Substitutions in a nanobody against a Bacillus nucleotidyl transferase domain protein

The target is a polymerase nucleotidyl transferase domain-containing protein from Bacillus, possibly just one domain of it. The site combines a helical surface, bearing both nonpolar and charged side chains, with nearby strands and loops.

Target sequence: MYNMLKRQYNSIIQEVIRINEEVQRELNLLVQKICETVSSVQKIILFGSHAYGTPNEDSDFDLCIVVNGVGARKREVINRINWGIYDVMETPVDILVYGPEEFQERANRNVTMEHKIALEGKVLYEKY

Starting nanobody: QWQLVESGGGLVQAGGSLRLSCTASGRPLFVILTGWYRQTAGNEREWVAFILRRGRIVYADSVKGRFTISRDNAKNTVYLQMNSLKPEDTAVYYCARIILDLNTGEVSTYWGQGTPVTVSS

In silico complex, binder last:
């Protein structure tokens, strides 16, 4: 049974709660801005920076964004998204952009980053 | 495995200084608070200083102006510079990292082993 002794760090529990709420608000804002910037977004997946990130005292958000019809426009889409979120996000954001078929093909290969993203990532948005 | 390793404690005369270090090793995690607690015999751990996400720093009133927390992200290390030490600062000092799992929303705390600090009169 968890002993609910007022743990020696209870005095900072309010800061922990506040920070968790801020992170959730930032993620919601991030999804909103991406979908406003690029209307053909099919899916946004949050994945852990520990797969490909630096040591993690101030971790980035890492997003995999699946965009219909991206084709040769991938760099343009990346730039538009980065520009759209630049002024509104306090947490650094790294993005990966794929077409739907491209992502699925890579995710089907067991040794890829995309496979890990598909299995372990958190879907923040999916168009239906 | 994620681990925290502390160093820098010891015996010091009142008015003296010590610098504690705490180095994290292991895979990257989403850290929301990093900092220091201390514990005297028979008492609960009390917080001392924390760096919040995005770098805001908070100190317990009993150490403001005497202690300084800082970090070196390239080394995954947080420091506690303790100046103007008093006998009341005698405690075991623990570093801590509070982690948010972005997938589950769960919060957990990792602790160091503790480093004793004794301040003699």

Numbering runs sequentially along each chain and follows no antibody scheme. All structures here are models, and every effect on binding is computed from them rather than measured.

At the start, the binder's CDR1 rests F30 against target V23, S59 and F61. Arginines in CDR2 pair with target glutamates, while CDR3 lays nonpolar side chains along the helical surface and the strands. Every substitution below is in the binder, made on the best design so far.

What does R56S, in CDR2, do in trial 1?

Prediction: it scores far below the start. Binder R56 forms a salt bridge with target E15, despite the like charge of target R18 nearby. With serine, the model cannot place the binder reliably. The bridge probably outweighs the repulsion, and a short, neutral side chain cannot replace it.

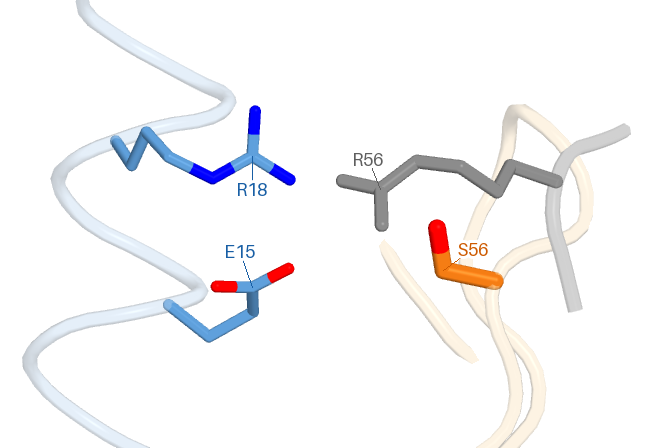
R56S beside target E15 and R18, with the old side chain gray, the new one orange and target residues blue. Throughout, dashed lines are the polar contacts of just the one model drawn; the text follows the consensus of the predictions, so the two can differ.

How does N103R, in CDR3, fare in trial 2?

Prediction: it ranks higher and is carried forward. Both side chains hydrogen-bond to the backbone of target E120. Elsewhere, the backbone of binder G105 gains a hydrogen bond to target N20, while binder V31 and N73 lose their contacts with target E57 and D58. A positive charge may suit the neighbourhood of a glutamate, though the contacts leave the reason open.

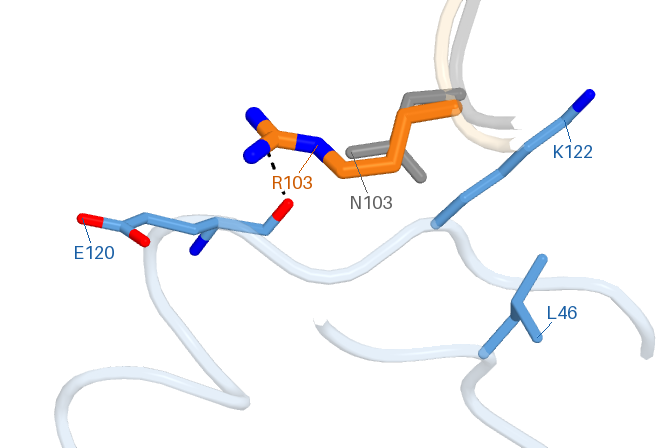
N103R with target L46, E120 and K122.

What follows from R27G+R56S+V107I in trial 3?

Prediction: a large loss, with no dependable pose. Beforehand, binder R27 only grazes target P55, and binder V107 lies against target V16. Since R56S is damaging alone, removal of its salt bridge is the likeliest cause, and we learn little about the other two substitutions.

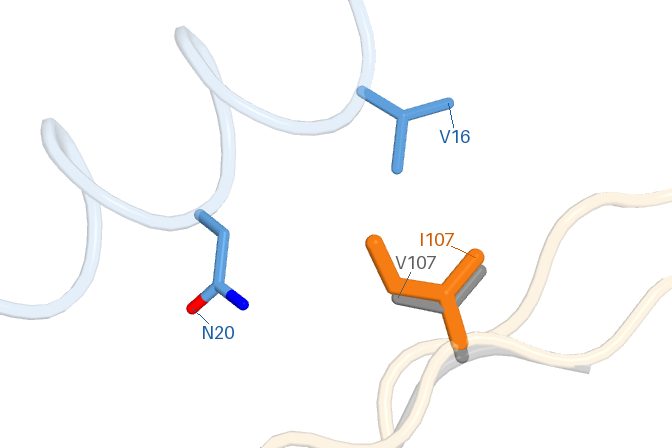
V107I laid onto the earlier pose, near target V16 and N20.

Where does P28T+I57T+R103N land in trial 4?

Prediction: far below the best design so far, and without a settled pose. Before the change, binder P28 touches target H50, and binder I57 has no lasting contact. Asparagine at 103 supports a pose in the starting design, so suspicion falls on one or both threonines, which might alter loop shape.

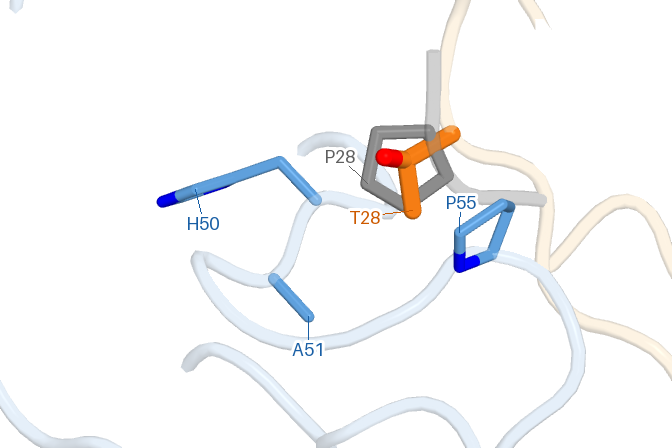
P28T laid onto the earlier pose, near target H50, A51 and P55.

Trial 5 changes each CDR with L29G+V58I+G105N. Which way does it go?

Prediction: it scores above the best design so far, and all three substitutions stay. Position 29 gives up a backbone hydrogen bond to target S59 and now brushes target S49. Binder I58 just reaches target I12 and E15, and position 105 trades its backbone bond to target N20 for a hydrogen bond to target Q24. Binder I32 also gains target V16, while binder P28 leaves target H50. The new amide and added nonpolar packing may help, but no substitution is isolated.

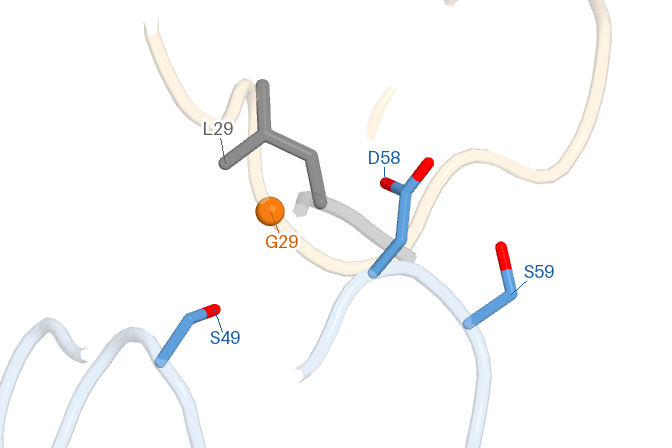
L29G with target S49, D58 and S59.

What about F30L+I32L+N105D in trial 6?

Prediction: the variant ranks far lower and has no trustworthy pose. It alters binder F30 against target V23 and F61, binder I32 against target V16 and I19, and the amide that bonds to target Q24. Different branching at 32 or an added negative charge could be responsible, but the effects cannot be separated.

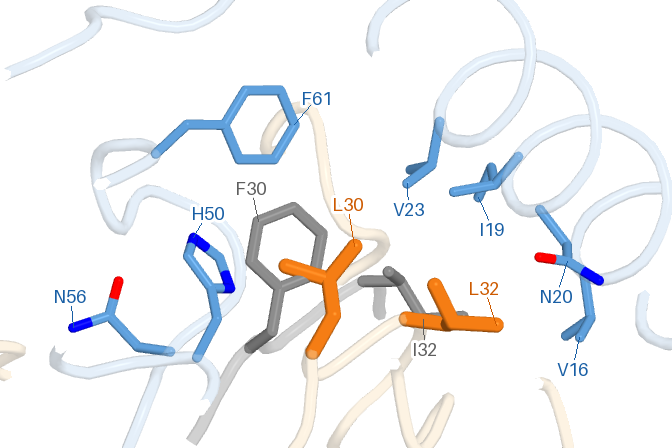
F30L+I32L with target V16, I19, N20, V23, H50, N56 and F61.

How does F30I+R54K+R103S compare in trial 7?

Prediction: about level, so it is not adopted. In a shifted pose, binder I30 meets target V23 and H50. Binder K54 keeps arginine's salt bridge to target E26 and adds bridges to target E22 and E90. However, binder S103 loses the bond to target E120, and binder L33 and L100 lose packing on the helical surface. The gains and losses plausibly cancel.

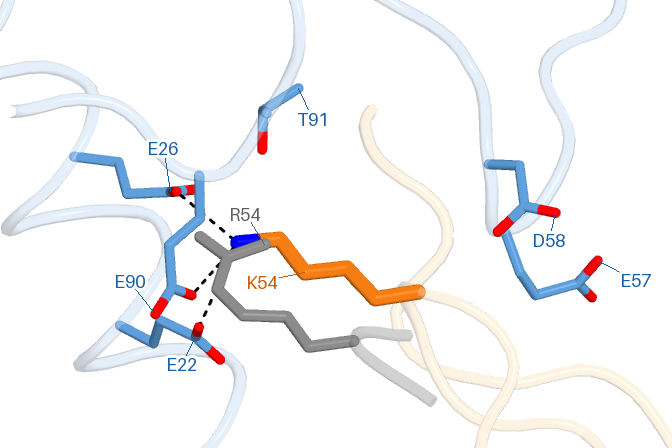
R54K with target E22, E26, E57, D58, E90 and T91.

What happens with R54E+L102V+R103N in trial 8?

Prediction: a large loss, and the binder finds no reliable placement. Glutamate replaces an arginine that sits beside target E26 and E90, probably turning attraction into repulsion. Valine also shortens the side chain that reaches target L46 and F61, and R103N undoes an earlier predicted gain. All three may contribute.

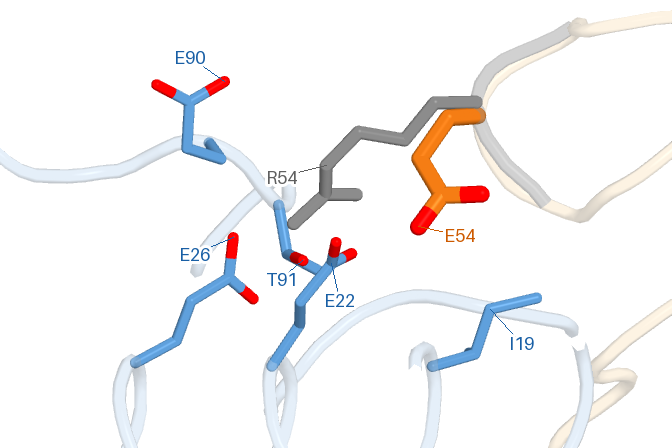
R54E laid onto the earlier pose, near target I19, E22, E26, E90 and T91.

And G29R+I32P+L102N, in trial 9?

Prediction: it scores far below the best design so far, with its pose unresolved. Proline may distort CDR1 where binder I32 covers target V16 and I19. Asparagine offers a polar amide to the nonpolar target L46 and F61, and arginine adds bulk where glycine skims target S49. Any of these could be costly.

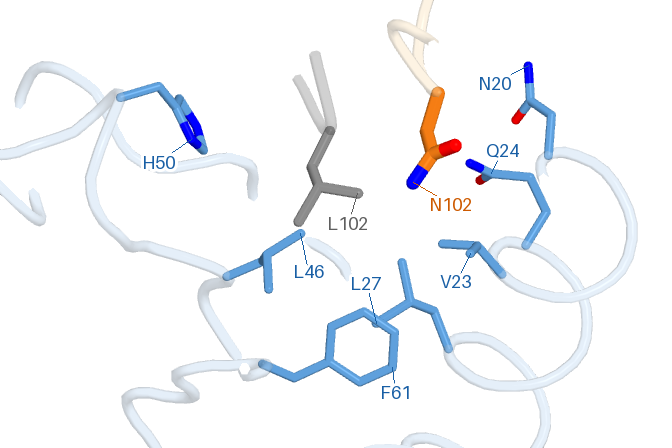
L102N laid onto the earlier pose, among target residues including V23, L27, L46 and F61.

Trial 10 stays within CDR1. What comes of R27V+F30N+V31T?

Prediction: it ranks far lower, and no credible pose emerges. Binder R27 and V31 make only glancing contact with a target loop, whereas binder F30 is seated against target V23 and F61. Making that nonpolar side chain polar is the natural suspect, although it is not tested alone.

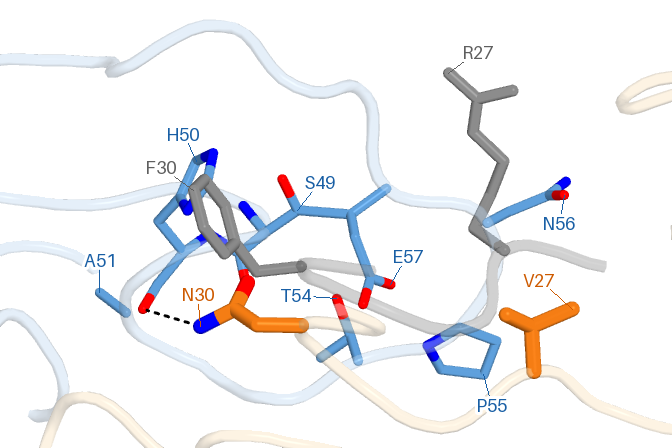
F30N+R27V with target S49, H50, A51, T54, P55, N56 and E57.

Where would you put F30E+R54Q+I58Q, trial 11?

Prediction: far below the best design so far, again without a firm pose. Glutamate would bring a charge against target V23 and F61, close to the acidic target D58 and D60. Glutamine at 54 cannot form the salt bridge to target E26. Either seems more consequential than changing the light touch of binder I58.

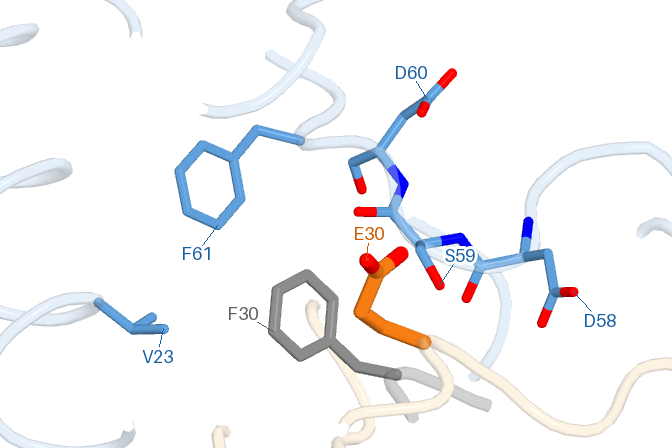
F30E laid onto the earlier pose, near target V23, D58, S59, D60 and F61.

Trial 12 exchanges arginines for lysines. How does R27K+R56K+R103K do?

Prediction: a large loss. Binder K27 gains packing against target H50, and binder K103 keeps the backbone bond to target E120 while resting against it and target K122. Binder K56, however, scarcely reaches target E15, and the salt bridge is gone. Together with R56S, this suggests that position 56 needs arginine's reach and geometry as well as its charge.

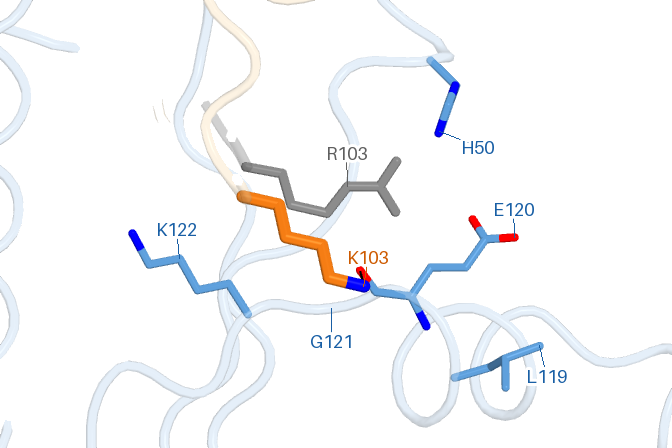
R103K with target H50, L119, E120, G121 and K122.

What does L33D+F50Y+I58M bring in trial 13?

Prediction: it ranks far lower. Binder L33 and F50 both cover target I12 beforehand, with L33 also on target V16. The variant adopts a different pose, in which binder D33 and Y50 meet target Q8 and binder M58 has no persistent partner. More polar groups probably suit this nonpolar patch poorly.

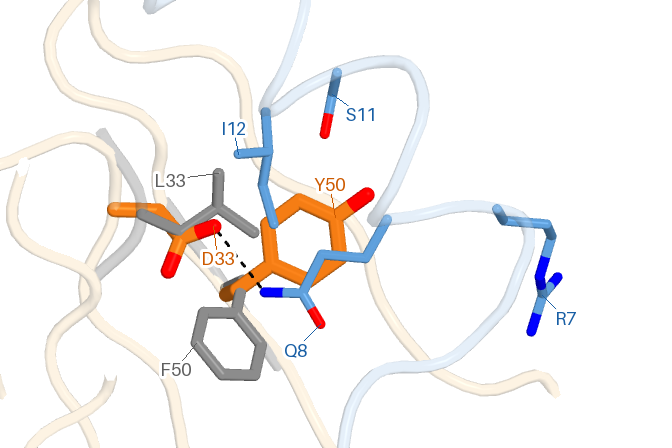
L33D+F50Y with the old binder laid onto the new pose, near target R7, Q8, S11 and I12.

How does CDR3 respond to D101E+R103W+N105D in trial 14?

Prediction: the design scores far below the best so far and cannot be placed with confidence. Binder D101 has no regular contact to lose, but the other substitutions replace hydrogen-bond partners of target E120 and Q24. N105D also appears in trial 6, which makes it a suspect without isolating it.

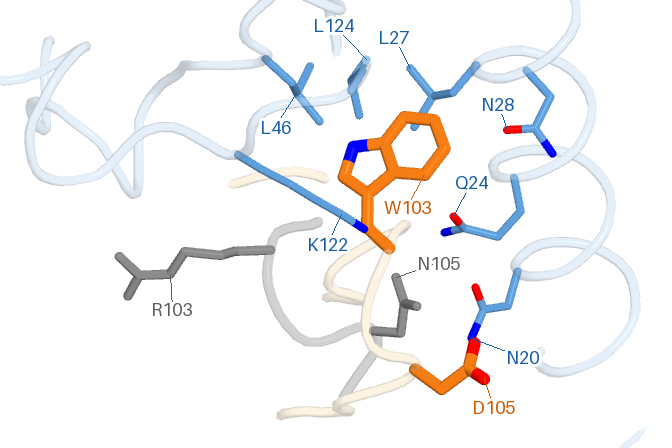
N105D+R103W laid onto the earlier pose, among target residues including N20, Q24, L46 and K122.

What do you expect of P28G+F30L+V107I in trial 15?

Prediction: a gain, and all three are carried forward. The pose shifts. Where proline has no steady contact, binder G28 bonds backbone to backbone with target G53, and binder G29 does likewise with target H50. Binder L30 keeps target V23 and F61 and exchanges target S59 for H50, while binder I107 adds target N20 to its contact with V16. Binder L33, R54 and L102 give up interactions with target I12, E26 and L46, respectively. Glycine may let CDR1 approach the target loop more closely, though the credit belongs to the set. Notice that F30L and V107I both appear earlier in losing combinations.

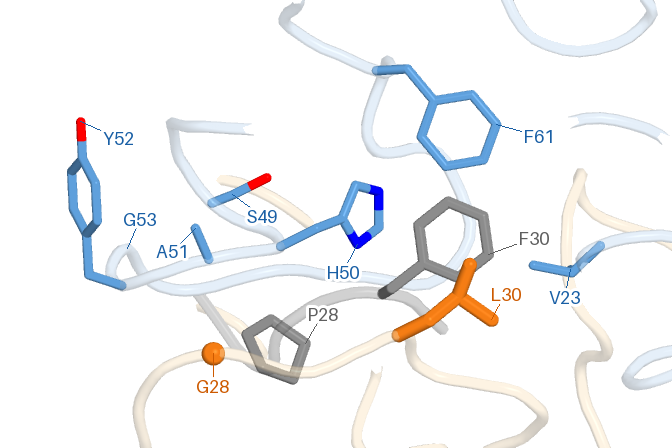
F30L+P28G with target V23, S49, H50, A51, Y52, G53 and F61.

What does L33H, in CDR1, do alone in trial 16?

Prediction: it ranks far lower and is dropped. By now leucine only skims target I12, V16 and E57, whereas histidine presses against target V16 and I19. Closer contact does not explain the loss, but burying a polar ring against nonpolar side chains might.

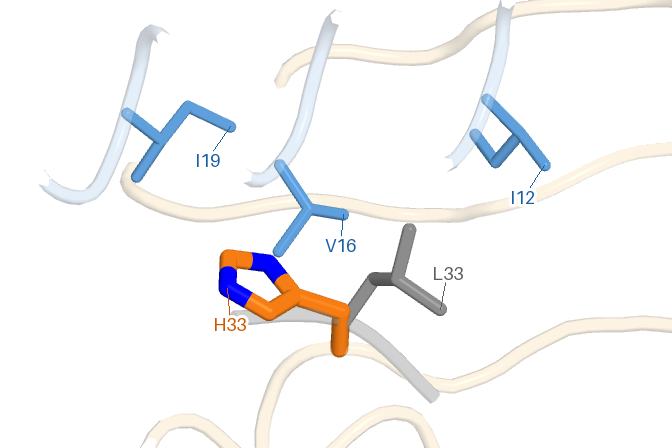
L33H with target I12, V16 and I19.

The overall best is the design from trial 15, carrying P28G+L29G+F30L+V58I+N103R+G105N+V107I. It ranks far higher than the start, and its predicted interface is moderately confident.

Final sequence: QWQLVESGGGLVQAGGSLRLSCTASGRGGLVILTGWYRQTAGNEREWVAFILRRGRIIYADSVKGRFTISRDNAKNTVYLQMNSLKPEDTAVYYCARIILDLRTNEISTYWGQGTPVTVSS

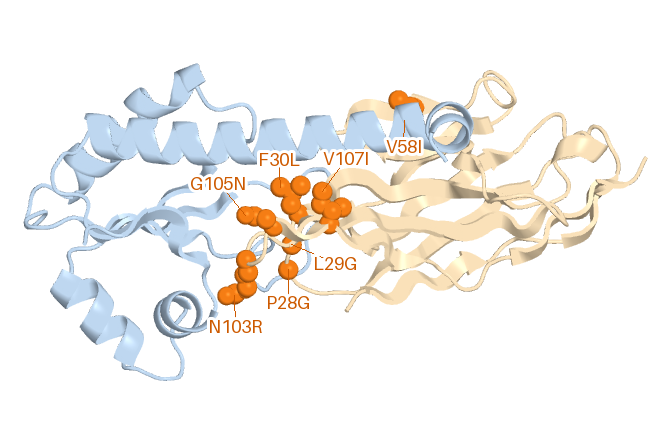
The final complex, with the target pale blue, the binder pale orange and side chains that differ from the start as orange spheres.

So what does this target want from a binder? The predictions favor nonpolar side chains along its helical surface: binder W47 and F50 over target I12, binder I32, I98 and I107 over target V16, and binder L100 over target V23. Position 30 accommodates phenylalanine, isoleucine or leucine, depending on the accompanying changes. Beside it, the best design uses glycines at 28 and 29 to bond with the target loop's backbone.

Around that core, the predictions favor positive side chains facing the target's acids, most clearly binder R56 against target E15. In the final model, binder R53 pairs with target E26, and binder R54, R71 and R97 engage the target loop at E57 and D58. Binder R103 and N105 supply hydrogen bonds to target E120 and Q24.

The clearest things to avoid are replacing binder R56 and putting histidine at 33, since each brings a large predicted loss alone. With less certainty, because the evidence comes from combinations, the predictions also disfavor polar side chains at 30 and 102, proline at 32, and acidic ones at 33, 54 and 105.